# Minibinder variants against GTP cyclohydrolase I

The target is GTP cyclohydrolase I from Acidobacteriota, and the sequence shown may be a single domain of it. The site comprises a β-strand, the loops at either end and a neighbouring helix.

Target sequence: MAFDTARAAAAVGELLRAFGADAASPELAETPQRVADFWAERLSGYGQDPSQELQPLPGVLAPCPVILDRVPFVSTCEHHLAPFEGFATIGYLPGEGGTVGLSKLVRVVQGYANRLQVQERLTHQIAQALETHLRPAAWGVKLVAVHTCMSHRGPKTPQVPVTTQVLGGQWLTQPPASFQA

Starting minibinder, 75 residues: GRPFRYTFYIPEELMTAAEFEAYVERMLAERNDIVPGTEPEVEYRREPDGDDGRIYFIADIIYLSAADPAEAARN

The predicted pose of the binder on its target:
Amino acid sequence: MAFDTARAAAAVGELLRAFGADAASPELAETPQRVADFWAERLSGYGQDPSQELQPLPGVLAPCPVILDRVPFVSTCEHHLAPFEGFATIGYLPGEGGTVGLSKLVRVVQGYANRLQVQERLTHQIAQALETHLRPAAWGVKLVAVHTCMSHRGPKTPQVPVTTQVLGGQWLTQPPASFQA
Amino acid sequence: GRPFRYTFYIPEELMTAAEFEAYVERMLAERNDIVPGTEPEVEYRREPDGDDGRIYFIADIIYLSAADPAEAARN
């Protein structure tokens, strides 16, 4: 799906003018288009279903966990469009559905992160995609992120991490070390 | 539906215990992927977690996930 970045750039120009910034000045003349292009990348997860990366190859019956730790991600909080960023741990124990390449796990995280999100929903969407498409014996997703939140209740220094984790299958009660508190 | 275990950790400097519990209740009430007629099991804790020296509010939630929220998410 192609985004209308020219329309987005025009809207950014209007936003800047609404707050008294001169979008036509040499300092800001290219800013509206740069912002539009940046947002097209940040929202690219709407262009296709990220779970489509999870097309497993059957016939691998190795009962070893597959876990990637410290997968970097950036997402956008839907409340104020402020970024939150951090690291994901994502993994599964292969079952009847088979296995996928490690790069597919990274792409699923990043695809869902490239949407307007709340951290709790992002964590669940990834976990649901693993469960549905890999049919694993166990699965887990953990996100640790800091928020540049503008909440009137939050600290003014948004370096405090928030952790969300979803586990399923055998790992509900017997999580591997990567998913232990 | 299949059971999922969701764990939510918030450092206590971000909100009060009452605000945290209210947030968790709201999050659960707004979910559309929990099997209708079932009730999530929730346990609240307050503990240090990891090596960062912070105290966390923790919600540990077990729920039954409804079939096919992923197909809706693909559209």

The binder's first strand pairs with the backbone of target Thr163, Gln165 and Leu167, while several binder side chains face the target helix bearing Glu120, His124, Gln128 and Glu131. All structures and changes in binding described here are computed, with none measured. Each candidate is made from the current lead, initially the starting design, and compared with it.

## Asp33Thr+Ala66Val

Asp33Thr+Ala66Val, in two binder loops, is predicted to leave binding about the same. Threonine still rests against target His124 but lacks the aspartate's hydrogen bond, and valine only grazes target Gln128. Elsewhere, binder Tyr6 gains a hydrogen bond to the backbone of target Glu120. Neither mutation is kept.

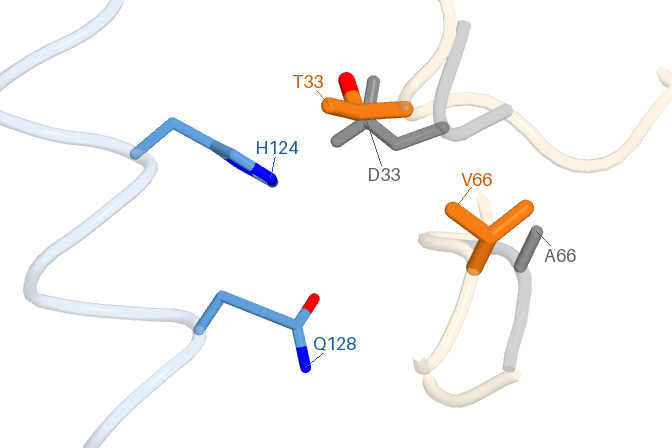
Asp33Thr+Ala66Val, with old side chains in gray, new ones in orange and target His124 and Gln128 in blue. The close-ups each come from a single predicted structure, whose polar contacts are dashed; the discussion ignores those that don't recur across predictions.

## Tyr23His

Tyr23His, in the binder's first helix, has no appreciable predicted effect on binding. Histidine hydrogen-bonds to target Glu120, which tyrosine hardly reaches. The new bond may only repay the cost of removing water from both partners. Tyrosine stays.

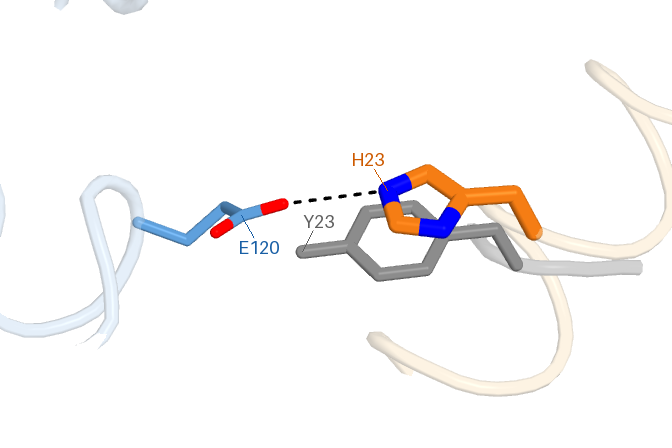
Tyr23His with target Glu120.

## Glu13Val+Arg54Trp

With the loop mutations Glu13Val+Arg54Trp, predicted binding is essentially unchanged. Valine keeps the contact with target Val160 and adds Thr157, while tryptophan settles against Val160, which arginine only brushes. The added hydrophobic contact with this target loop brings no evident advantage, and the pair is dropped.

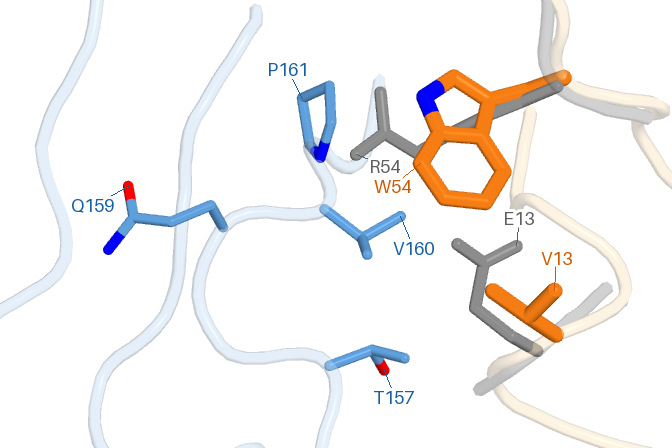
Glu13Val+Arg54Trp with target Thr157, Gln159, Val160 and Pro161.

## Asp49Tyr

Asp49Tyr, in a binder loop, is predicted to improve binding. Aspartate has no stable contact with the target, whereas tyrosine lies against target Thr163 and Ala181. Its ring plausibly covers surface beside the paired strands that a short, charged side chain cannot. Binder Tyr6 also gains contacts with target Glu120 and His124, as does binder Arg54 with target Val160. This candidate becomes the current lead.

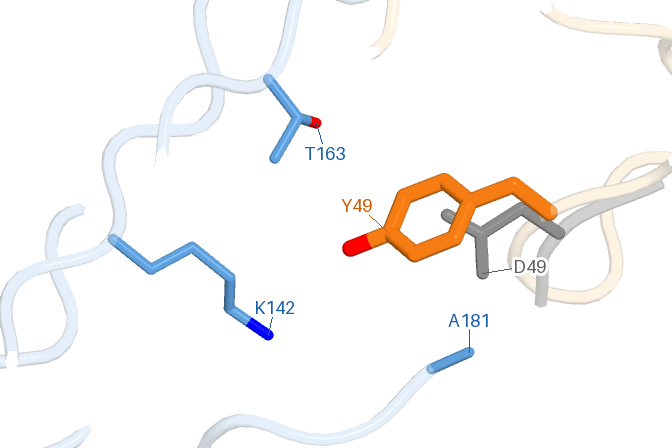
Asp49Tyr with target Lys142, Thr163 and Ala181.

## Glu19Tyr+Arg31Leu

Glu19Tyr+Arg31Leu, in the binder's first helix, is predicted to impair binding severely. Position 19 has no lasting target contact in either form. Leucine remains against target His124 but cannot form the arginine's hydrogen bond. Binder Pro3 and Phe4 also lose contacts, although binder Glu30 gains a salt bridge to target Arg121. Removing the arginine may shift the interface, but neither mutation is tested alone. Both are rejected.

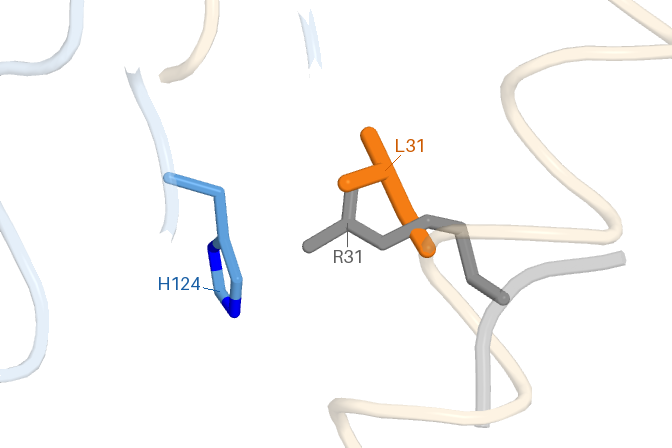
Arg31Leu with target His124.

## Phe8Ile

Phe8Ile, in the binder's first strand, leaves predicted binding much as it is. Isoleucine keeps the contact with target Thr164 and gives up that with Glu120, suggesting that an aromatic ring is dispensable here. The current lead stands.

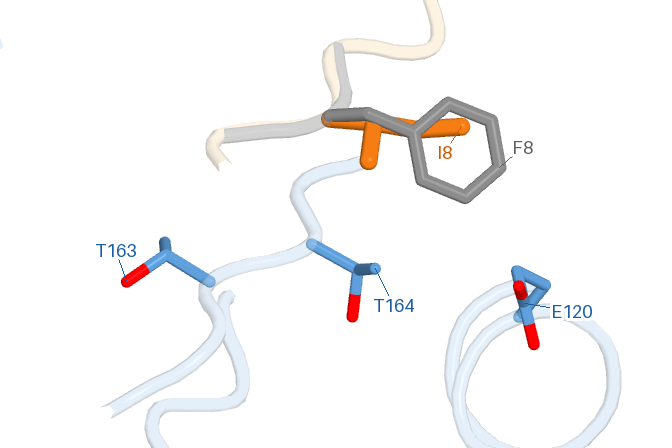
Phe8Ile with target Glu120, Thr163 and Thr164.

## Pro3Asn

Pro3Asn, early in the same strand, is predicted to improve binding. Proline rests on target Leu172, while asparagine only skims it and nearby residues, so the contacts do not explain the gain. One possibility is that a backbone freed from the proline ring adopts strand geometry more easily. The mutation joins Asp49Tyr in the current lead.

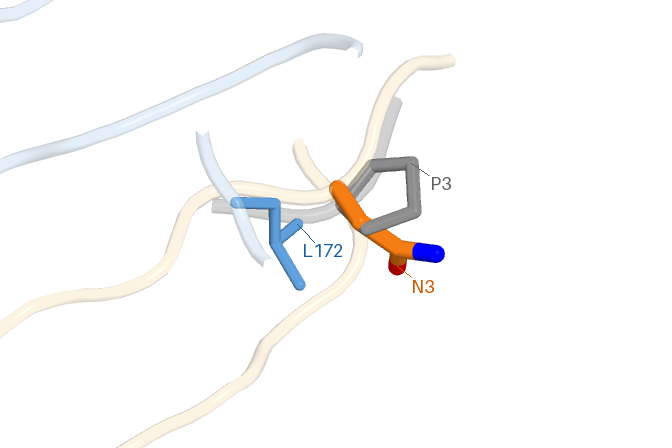
Pro3Asn with target Leu172.

## Tyr23His in the Asn3, Tyr49 background

Made in this lead, Tyr23His is again predicted to be neutral for binding. Here tyrosine already touches and hydrogen-bonds to target Glu120, and histidine does the same. Either polar ring appears adequate, and tyrosine is retained.

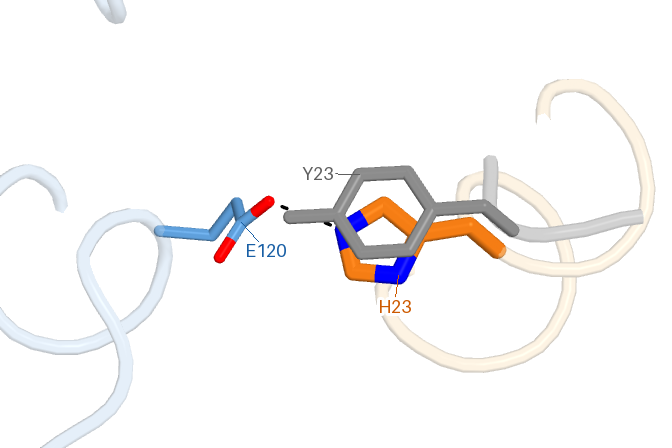
Tyr23His with target Glu120.

## Thr7His

Thr7His makes little difference to predicted binding. This strand position keeps its backbone pairing with target Gln165, and histidine adds a side-chain hydrogen bond to it. That gain may be offset elsewhere, since binder Arg31 loses its bond to target His124 and binder Tyr49 leaves target Thr163. The mutation is not kept.

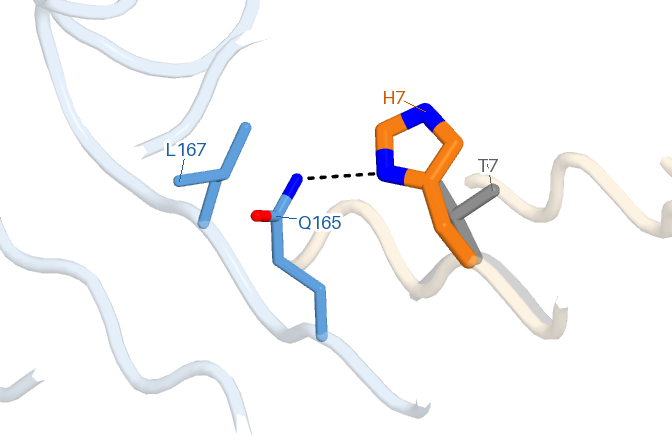
Thr7His with target Gln165 and Leu167.

## Arg2Lys

Arg2Lys, at the start of the binder's first strand, is predicted to impair binding. Lysine preserves the salt bridge with target Glu131 but loses the contact with Trp139 and the hydrogen bond to the Pro136 backbone. Charge alone seems insufficient: arginine's flat guanidinium group can lie against a ring while donating several hydrogen bonds. Arginine stays.

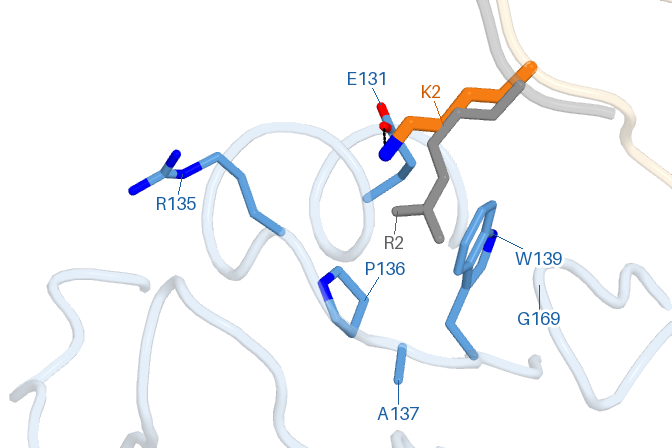
Arg2Lys with target residues including Glu131, Pro136 and Trp139.

## Tyr49Glu

The loop mutation Tyr49Glu is predicted to impair binding. Glutamate reaches target Ala181 but no longer covers Thr163. Both acidic residues tried here fare worse than tyrosine, which suggests a preference for a large, uncharged side chain. Tyrosine is retained.

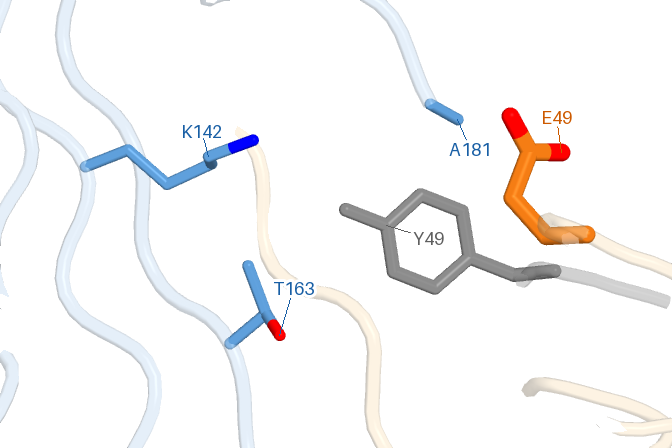
Tyr49Glu with target Lys142, Thr163 and Ala181.

## Tyr9Arg

In the binder's first strand, Tyr9Arg is predicted to impair binding. Backbone pairing with target Thr163 survives, but the binder side chains at both 9 and 49 stop packing against that residue. The two tyrosines may cover it cooperatively, in a way that flexible, charged arginine cannot support. The candidate is rejected.

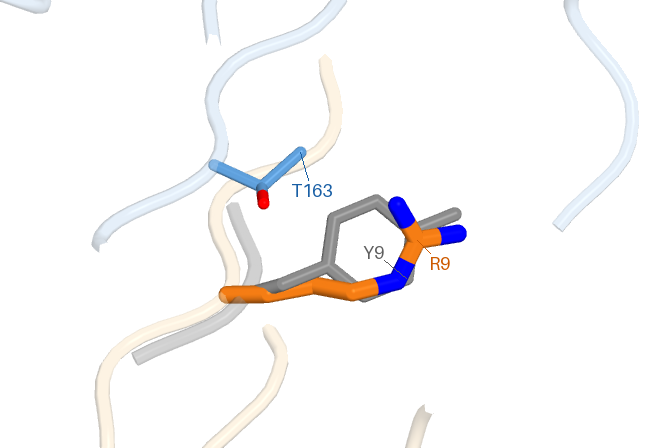
Tyr9Arg with target Thr163.

## Pro11Ile

Pro11Ile, at the end of that strand, is predicted to impair binding greatly. Proline fits against target Val160, Pro161 and Val162, whereas isoleucine holds only Val160. Since both are nonpolar, proline's compact shape and constrained backbone probably account for the difference. Proline stays.

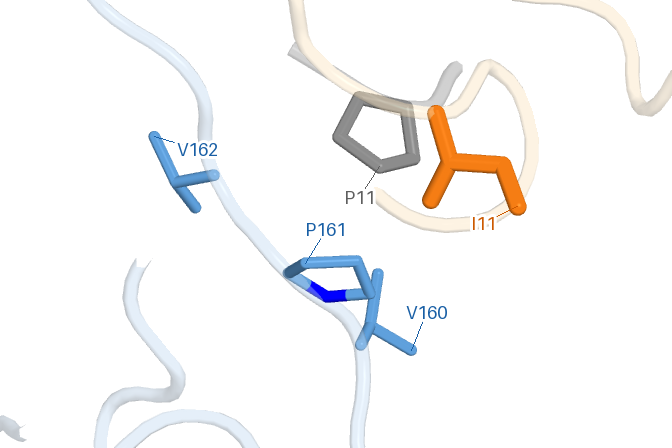
Pro11Ile with target Val160, Pro161 and Val162.

## Thr7Ile

Predicted binding holds steady with Thr7Ile. Backbone pairing with target Gln165 persists, as it does with threonine and histidine, so this position seems to contribute mainly through its main chain. The current lead is unchanged.

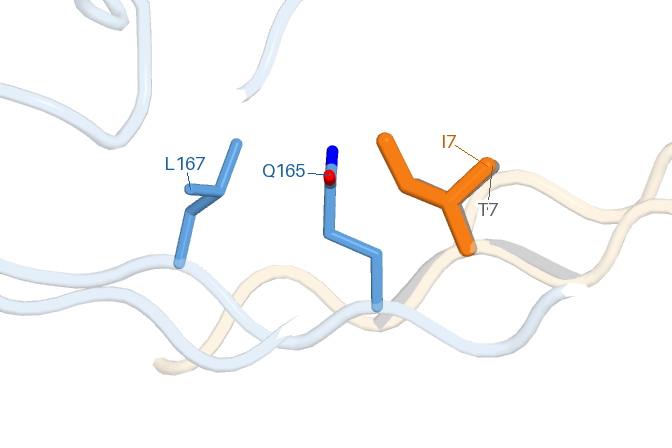
Thr7Ile with target Gln165 and Leu167.

## Phe8Leu+Asn32Leu

Together, Phe8Leu+Asn32Leu are predicted to improve binding. In the binder's strand, Leu8 only grazes target Glu120 and Thr164, against which phenylalanine packs. In the loop, Leu32 lies against target His124, where asparagine has no stable contact. Binder Asp33 also engages His124 through packing and a backbone hydrogen bond, while binder Arg31 leaves it for target Val118. A better fit around His124 is a plausible cause, although the two mutations are not separated. Both enter the current lead.

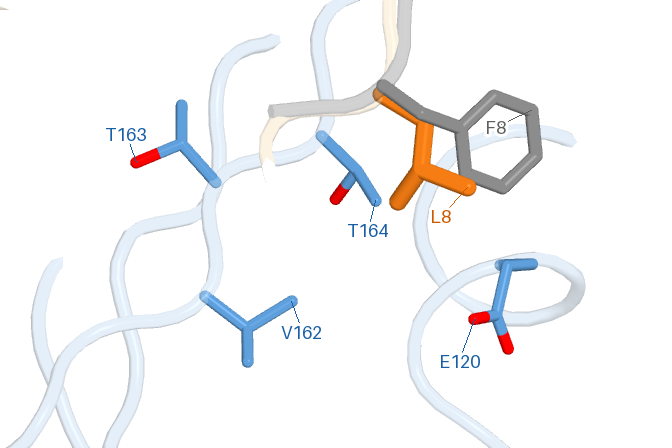
Phe8Leu with target Glu120, Val162, Thr163 and Thr164.

## Arg5Ala

Arg5Ala is predicted to leave binding largely unaffected. Alanine maintains the strand's backbone pairing with target Leu167 but loses the arginine's packing and hydrogen bond at Leu172. Those side-chain contacts apparently add little. The mutation is not carried forward.

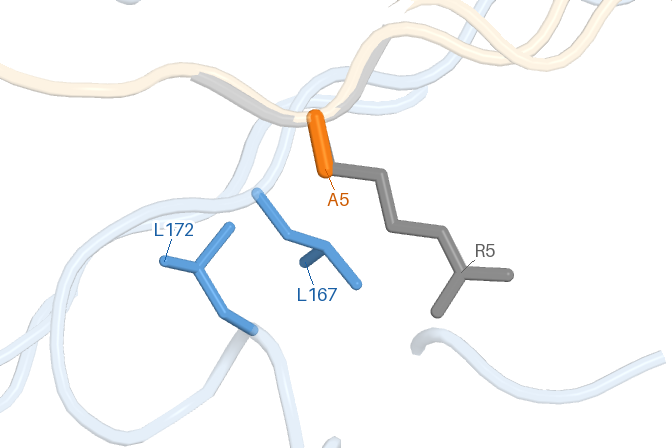
Arg5Ala with target Leu167 and Leu172.

## Arg5Asn+Asp52Arg

Arg5Asn+Asp52Arg gives about the same predicted binding as the current lead. Like alanine, asparagine keeps the pairing with target Leu167 and forfeits Leu172. In the binder loop, Asp52 brushes target Pro161, while arginine finds no stable partner. Neither mutation is adopted.

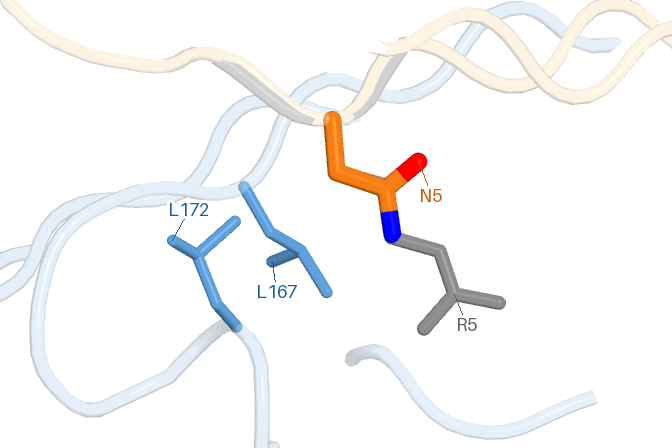
Arg5Asn with target Leu167 and Leu172.

## Pro3Asn+Phe8Leu+Asn32Leu+Asp49Tyr

The best design overall carries these four mutations. It is predicted to improve binding greatly over the starting design, and its interface is modelled with confidence.

Final sequence: GRNFRYTLYIPEELMTAAEFEAYVERMLAERLDIVPGTEPEVEYRREPYGDDGRIYFIADIIYLSAADPAEAARN

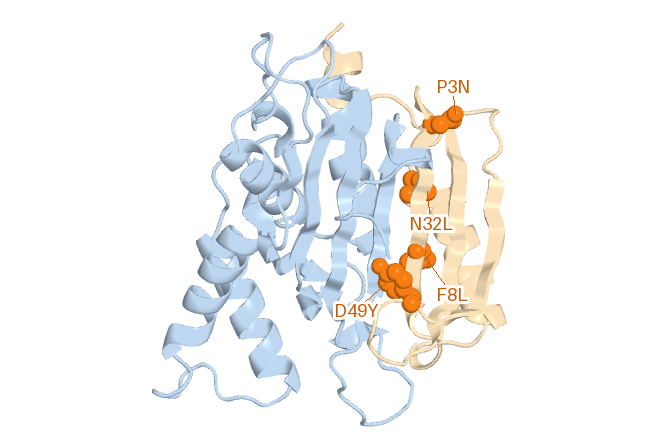
The whole final complex, with the target in pale blue, the binder in pale orange and the side chains that differ from the start as orange spheres.

## What the target wants from a binder

The predictions favor a strand whose positions 5, 7 and 9 pair with the backbone of target Leu167, Gln165 and Thr163. Side chains at 5 and 7 can vary, and 8 accepts the hydrophobic residues tried. The binder's more selective positions call for arginine at 2, against target Glu131 and Trp139; tyrosines at 9 and 49, over target Thr163; and proline at 11, against target Val160 and Pro161.

Along the target helix, the favored design places the binder's aromatic Phe4 and Tyr6, neither of which is varied, and offers target Glu120 a polar ring at binder position 23. It surrounds target His124 with nonpolar contact from binder Leu32 and hydrogen bonds from binder Asp33 and Tyr63.

In the binder, the predictions disfavor lysine at 2, arginine at 9, isoleucine at 11, acidic residues at 49 and the pair Glu19Tyr+Arg31Leu. Keeping a residue's charge or hydrophobicity appears insufficient where its shape fits the target, and an extra contact does not by itself ensure better predicted binding.